# Reading a minibinder interface on a Sulfurimonas thioredoxin-like protein

The target was a thioredoxin-like fold domain-containing protein from Sulfurimonas, possibly a single domain of it: MKKIILFITLLFFSSSLSAIEEIKSMSQLKEHKLILLAFEKNGCPWCVRYKNVLNSESIKKYQTDVKFFKAQKWSEVFKKFTKKFDKKIVIYPMTYIIELDQNNESKIVHEIYGYQTVEYLEDLFTNELLLK

The starting design was a minibinder of 67 residues: NPFSNLPPLNREEFIIVVKSIVAEAEELERRGELTEDTAEEIMSELRFYENAYRRHKILVRKGLIPQ

In silico complex, binder last:
């Protein structure tokens, strides 16, 4: 009886917390044609606000066309990504839109600095990324 | 222009960020990873938070947002 209640509780917590997958390796960048990769850090109020935007119904619906990933500052992917693309991330959150080219190589096609609104992201998705 | 739209930070949020930056620098130093480059990145980030807190104070003084 207590095990069932604990299991149900864990399911509720899991479903309420996990909208955006954490990227574990650079190879995952090649598994999707179009990626939104958001770098975040602990103790970042703008990151909290941005996560709410990315998890909103208005933005979440684009996950059928765009794979959303997150990565922590100083994670393995953070270190490899910033070295590979020669990036110096000075603001958090920091978002990269990444597209596979004709040679199956990952390319950064947009950089999004800091917190952005639902309206900004909808415009980017509908008017720049998904029309091409 | 990409940095001009960052929201203001109130005093509580700014204190959280400063504490997080200090903890980050201490952890990097402990790992032997606090270099000139990583220190510069941290300091550049801190300036944005300081500017966002200054904007909050200005907006509060003008009566445009709550404290």
């Amino acid at each position: 009886m207590k095990k069932i209640i604990l299991f149900i509780t864990l399911l509720f917590f899991s479903s309420s917390l996990s909208a955006i997958e954490e990227i574990k390796s650079m190879s995952q960048l090649k598994e999707h044609k179009l990626i939104l990769l958001a770098f975040e850090k602990n103790g970042c109020p703008w990151c909290v606000r941005y996560k709410n935007v990315l998890n909103s119904e208005s933005i979440k619906k684009y996950q059928t066309d765009v794979k959303f990933f997150k990565a922590q500052k100083w994670s393995e992917v953070f270190k490899k990504f910033t070295k590979k693309f020669d990036k110096k991330i000075v603001i958090y959150p920091m978002t990269y839109i990444i597209e596979l080219d004709q040679n199956n190589e990952s390319k950064i096609v947009h950089e999004i600095y800091g917190y952005q609104t639902v309206e900004y992201l909808e415009d980017l998705f509908t008017n720049e990324l998904l029309l091409k | 222009n990409p940095f001009s739209n960052l929201p203001p930070l109130n005093r509580e949020e700014f204190i959280i960020v400063v504490k997080s930056i200090v903890a980050e620098a201490e952890e990097l130093e402990r790992r032997g990873e606090l270099t000139e480059d990583t220190a510069e990145e941290i300091m550049s980030e801190l300036r944005f938070y300081e500017n966002a807190y200054r904007r909050h104070k200005i907006l509060v003084r003008k009566g445009l947002i709550p404290q």

The site on the target consisted mostly of loops. A stretch from K41 to C44 led into a helix carrying P45, W46 and R49. The target also presented nonpolar surface at V90 and I91, a strand and loop running from Y113 to Q116, and the lysines K73 and K88, with W74 next to the first. The binder faced this site with an N-terminal loop and two helices.

All structures and changes in binding described here were predicted by computation, and none was confirmed by measurement. Each step mutated the running best and was compared with it.

## 1. I42→L

The I42→L variant was predicted to associate with the target more readily than the starting design, and it became the running best. Position 42, in the binder's second helix, only grazed target K73 with either side chain. Elsewhere, binder S20 and T38 stopped resting against target G43 and W74, respectively. These contacts did not explain the gain, although leucine's greater preference for helices may have helped.

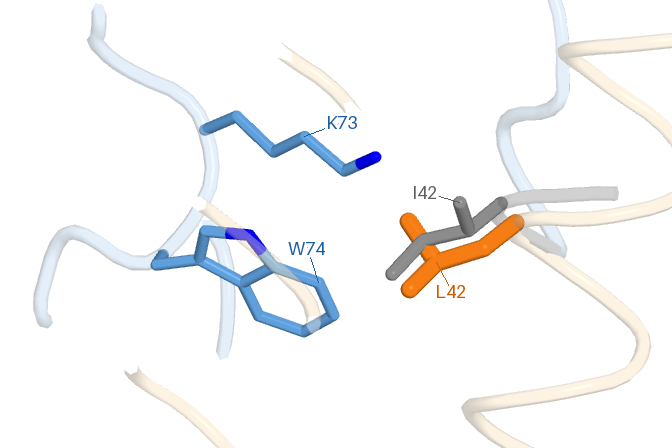
Binder I42→L near target K73 and W74, with the old side chain in gray, the new one in orange and target residues in blue. Here and below, any dashes link polar atoms that lie close in one sampled model; the description keeps to bonds found in a majority of the models.

## 2. E24→Y

E24→Y greatly weakened predicted binding and was discarded. From the binder's first helix, E24 had formed salt bridges with target K41 and K73 and a hydrogen bond with target W74. The tyrosine variant could not be placed reliably on the target. A carboxylate suits a spot lined by lysines and an indole NH, so a bulky, neutral ring probably failed on both charge and fit.

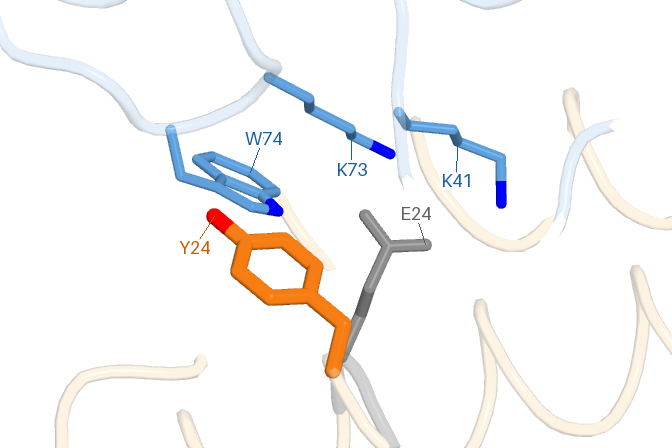
Binder E24→Y, laid onto the earlier design's pose, with target K41, K73 and W74.

## 3. F48→G

The F48→G mutation severely compromised predicted affinity and was not kept. F48, in the binder's second helix, had lain against target V90 and I91, and without it no dependable bound arrangement emerged. Glycine offers no side chain to cover such nonpolar residues, and its flexibility tends to destabilize a helix. Either effect could have contributed.

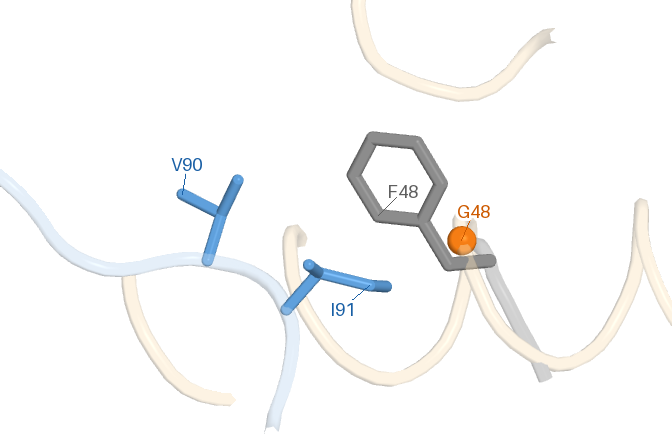
Binder F48→G beside target V90 and I91.

## 4. L6→Y/V17→A

When L6→Y/V17→A was introduced into the running best, predicted binding improved, and both mutations were carried forward. In the binder's loop, Y6 touched target W46, I91 and G114, just as leucine had. In the first helix, A17 kept valine's contact with target P45.

The differences lay around them. Binder P2 and F3 let go of target Y113, and F3 also left target I91. Meanwhile, binder N5 gained hydrogen bonds to the target backbone at Y113 and Y115, and binder F48 reached target W46. The larger ring may have reseated the loop, but this step alone could not divide the credit between the mutations.

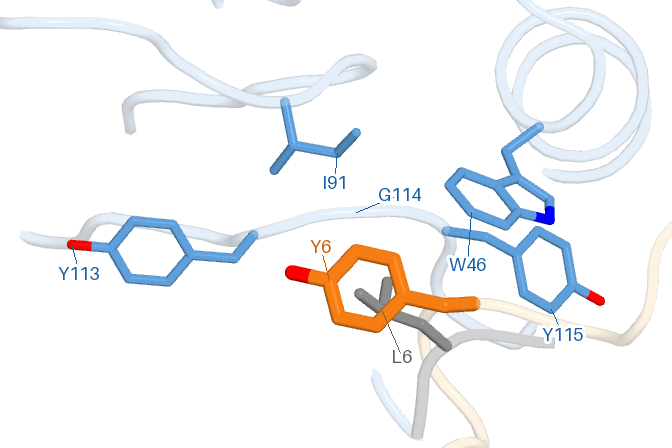
Binder L6→Y among target W46, I91, Y113, G114 and Y115.

## 5. E13→Q

The E13→Q variant was predicted to associate far less readily than the running best and was dropped. E13, in the binder's first helix, had rested on target P45 and formed a salt bridge with target R49, whereas glutamine held no lasting contact. Binder N5 also lost its hydrogen bonds to the target backbone, and new packing elsewhere did not compensate. Because glutamine is nearly the same size as glutamate, the missing charge was the likeliest cause.

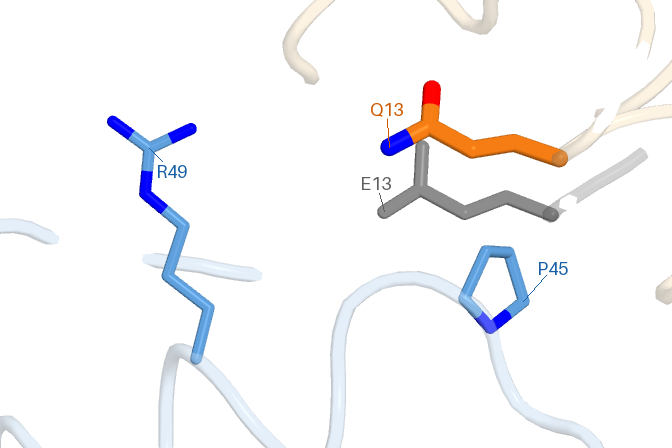
Binder E13→Q with target P45 and R49.

## 6. N5→W

N5→W weakened computed binding, so asparagine stayed. This binder loop residue had touched target G114 and made hydrogen bonds to target Q116 and the backbone of Y113 and Y115. Tryptophan leaned on target Y113 but kept only the main-chain bond to Y115, and binder Y6 slipped off target G114. A small amide apparently served these polar groups better than a large ring did.

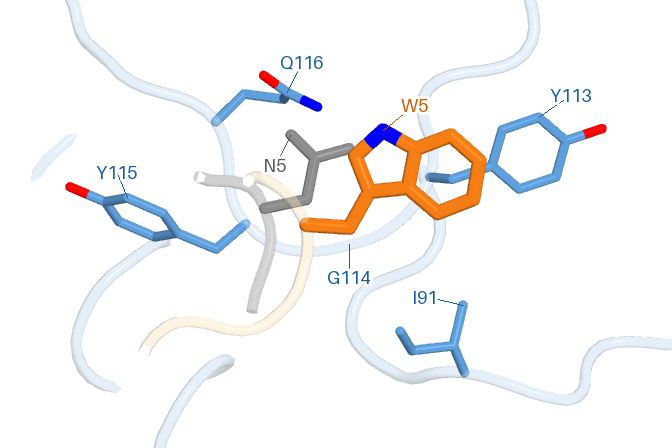
Binder N5→W with target I91 and the stretch from Y113 to Q116.

## 7. F48→G

The F48→G mutation, now made in a binder carrying Y6 and A17, compromised predicted affinity and was again rejected. Phenylalanine had covered target W46 and I91, while glycine hardly reached W46. The penalty was clear but smaller than in step 3, perhaps because the rearranged loop helped hold the complex together. The cost of a mutation can depend on the sequence around it.

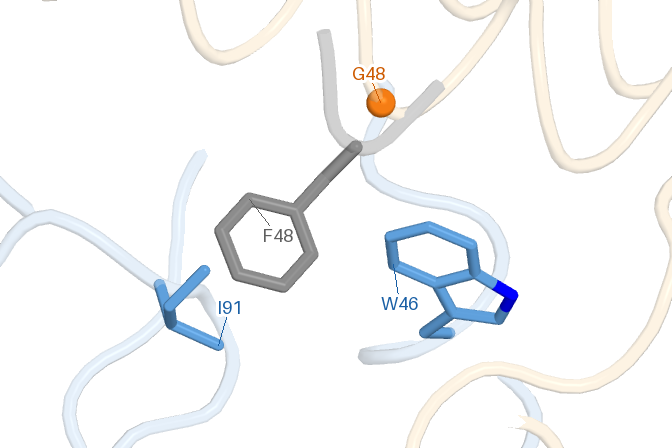
Binder F48→G beside target W46 and I91.

## 8. I21→E

When I21→E was introduced, modelled binding held about steady, and the running best retained isoleucine. I21, in the binder's first helix, had only brushed target K41. Glutamate formed a salt bridge with that lysine, and binder E45 gained one with target K73, although binder Y49 lost contact with target P45. A new ion pair need not bring a net gain. Charged groups pay to shed water, and target K41 already had a partner in binder E24, which may have left little to add.

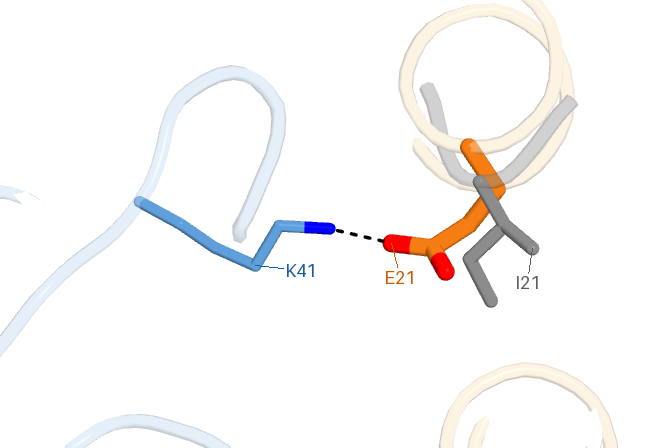
Binder I21→E next to target K41.

## 9. L9→I

The L9→I variant was predicted to associate more readily than the running best and replaced it. Both side chains sat in the binder's loop against target P45 and W46. No contact was gained, and packing loosened between binder P7 and target R49 and between binder A17 and target P45. The contacts therefore left the improvement unexplained. Isoleucine branches closer to the backbone and might have steadied the loop.

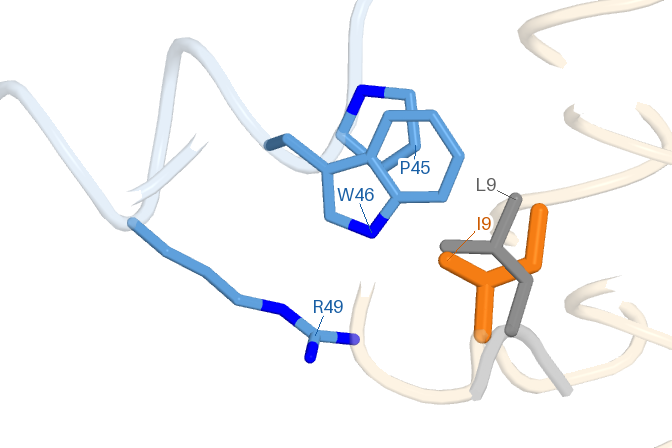
Binder L9→I with target P45, W46 and R49.

## 10. Y6→L

Y6→L weakened predicted binding, and tyrosine was retained. Leucine still met target W46 and I91 but no longer G114. Binder P2 and F3 returned to their earlier contacts, while binder N5 lost its hydrogen bonds to target Y113 and Y115. Since A17 remained in the binder, this reversal isolated position 6. It showed that tyrosine contributed in its own right, plausibly by positioning the loop against the target backbone.

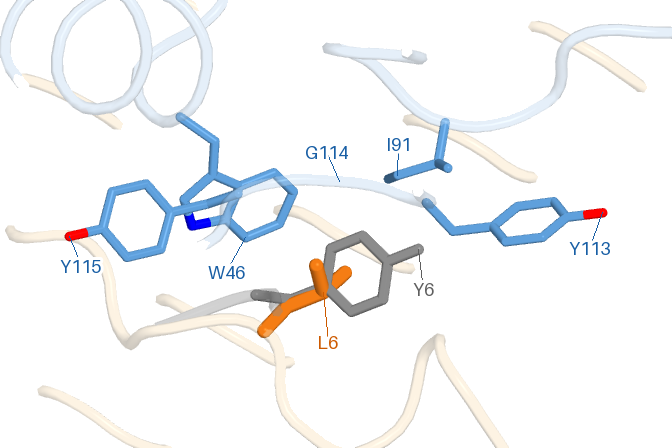
Binder Y6→L among target W46, I91, Y113, G114 and Y115.

## 11. E41→R/F48→G

The E41→R/F48→G double mutation sharply reduced predicted affinity, and neither change was kept. E41, in the binder's second helix, had formed a salt bridge with target K88, whereas arginine lay against target V90 instead. Glycine again gave up the ring's packing on target W46 and I91, and binder N5 lost its bonds to the target backbone. With both a charge pair and a nonpolar contact removed, the loss could not be assigned to either alone.

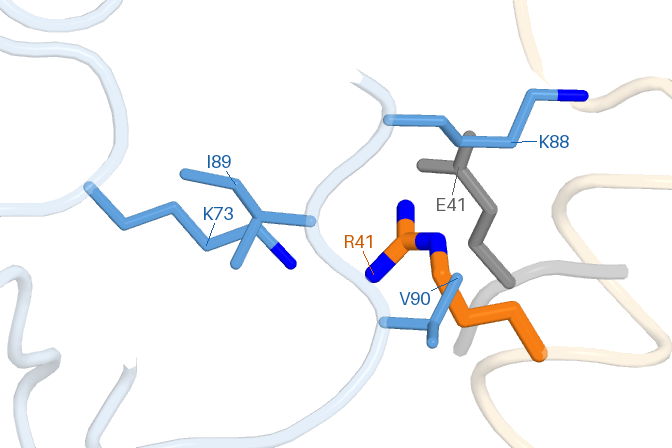
Binder E41→R with target K73, K88, I89 and V90.

## 12. I16→L/E24→W

When I16→L/E24→W was introduced into the binder's first helix, computed binding declined steeply, and the running best stood. I16 had fitted against target G43, which leucine only skimmed. Tryptophan at position 24 met target W74 but forfeited the hydrogen bond to it and the salt bridges to target K41 and K73. Binder L28, E41 and E45 also lost packing contacts. Step 2 made the missing carboxylate the natural suspect, although a cost from I16→L could not be excluded.

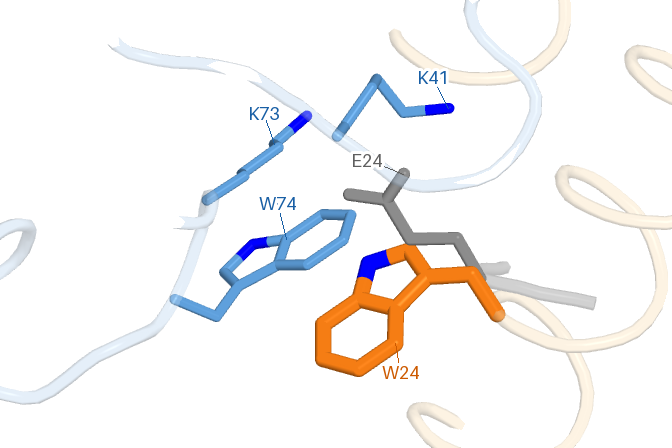
Binder E24→W with target K41, K73 and W74.

## 13. E41→R

The E41→R variant was predicted to associate much less readily than the running best and was set aside. Glutamate had paired with target K88, but with arginine the binder found no trustworthy placement. This mutation was thus damaging even with binder F48 intact, probably because it brought a long, positive side chain toward a lysine.

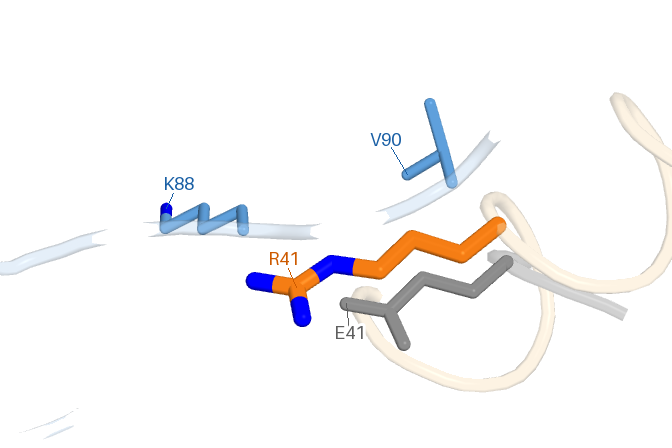
Binder E41→R beside target K88 and V90.

## 14. A17→H

A17→H drastically weakened modelled binding and was discarded. Alanine, in the binder's first helix, had made only glancing contact with target G43 and P45, and the histidine variant had no convincing bound position. Valine had also been accommodated here, so the space probably admitted small nonpolar groups but not a larger, polar ring. Light contact does not always mean there is room to grow.

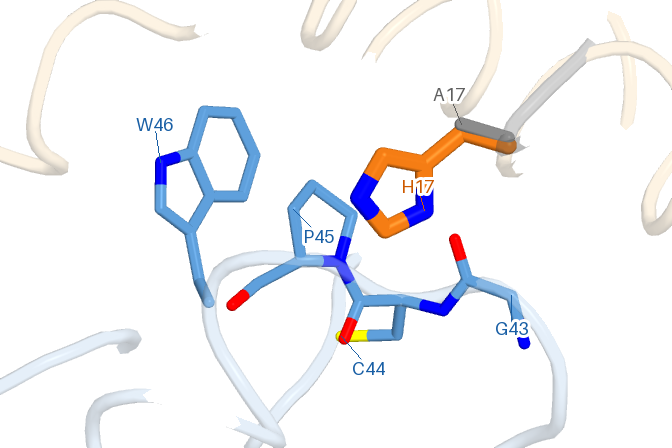
Binder A17→H, laid onto the earlier design's pose, with target G43, C44, P45 and W46.

## 15. Y6→F

The Y6→F mutation left predicted affinity about the same, and the running best kept tyrosine. Phenylalanine preserved the contacts with target W46, I91 and G114 and added one with target Y113, against which binder N5 no longer packed. Read alongside step 10, this suggested that the aromatic ring mattered and the hydroxyl was dispensable.

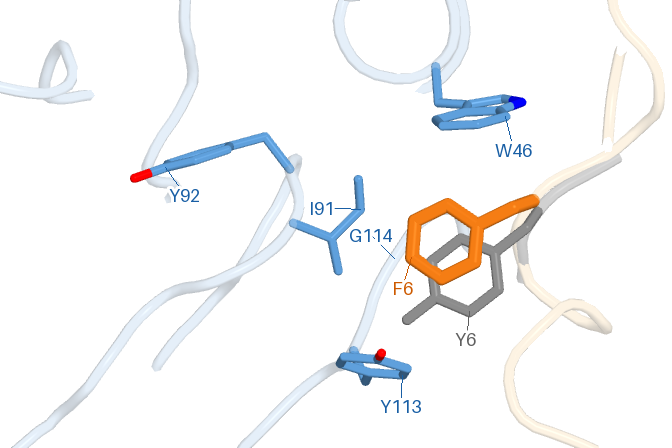
Binder Y6→F among target W46, I91, Y92, Y113 and G114.

## 16. E41→D

When E41→D was introduced, predicted binding improved, and the mutation was kept. Aspartate maintained the packing and salt bridge with target K88 and also touched target V90. One helical turn away, binder D37 gained its own salt bridge to that lysine. The shorter acid may have let both binder carboxylates share it, a reading consistent with arginine's poor showing at this position.

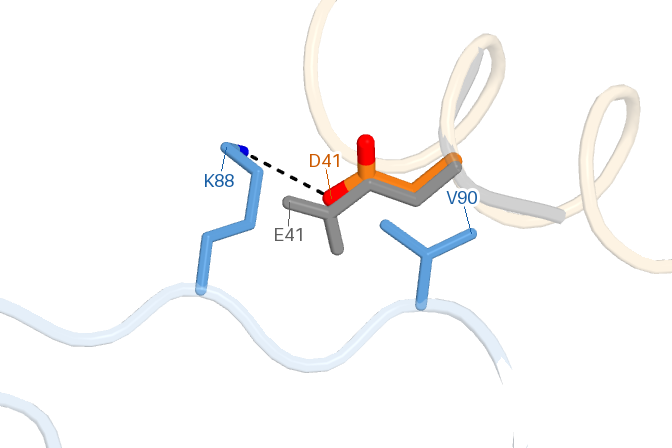
Binder E41→D beside target K88 and V90.

## The overall best design

The best design in the series carried L6→Y/L9→I/V17→A/E41→D/I42→L and was predicted to bind far better than the start.

Its sequence was: NPFSNYPPINREEFIIAVKSIVAEAEELERRGELTEDTAEDLMSELRFYENAYRRHKILVRKGLIPQ

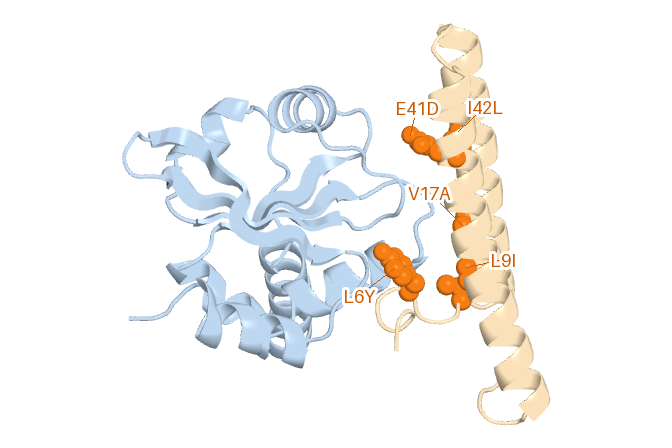
The whole final complex, with the target in pale blue, the binder in pale orange and side chains that differ from the start as orange spheres.

## What this target wants from a binder

The predictions favored acidic side chains facing the target's basic ones: binder E13 at target R49, binder E24 at target K41 and K73, and binder D41, assisted by D37, at target K88. Aspartate did better than glutamate at position 41, while an extra acid at binder position 21 brought no clear benefit.

They also favored nonpolar cover over target P45, W46 and I91. On the binder, that meant tyrosine or phenylalanine at position 6, phenylalanine at 48, and isoleucine in preference to leucine at 9. Asparagine at binder position 5 suited the target backbone at Y113 and Y115, and binder position 17 appeared to need a small side chain, though alanine was never compared with valine in isolation. Leucine was preferred to isoleucine at 42 for reasons the contacts did not reveal.

The binder changes that the predictions argued against were neutralizing E13, replacing E24 with an aromatic residue, reversing the charge at 41, removing the ring at 6 or 48, and putting a bulky ring at 5 or 17.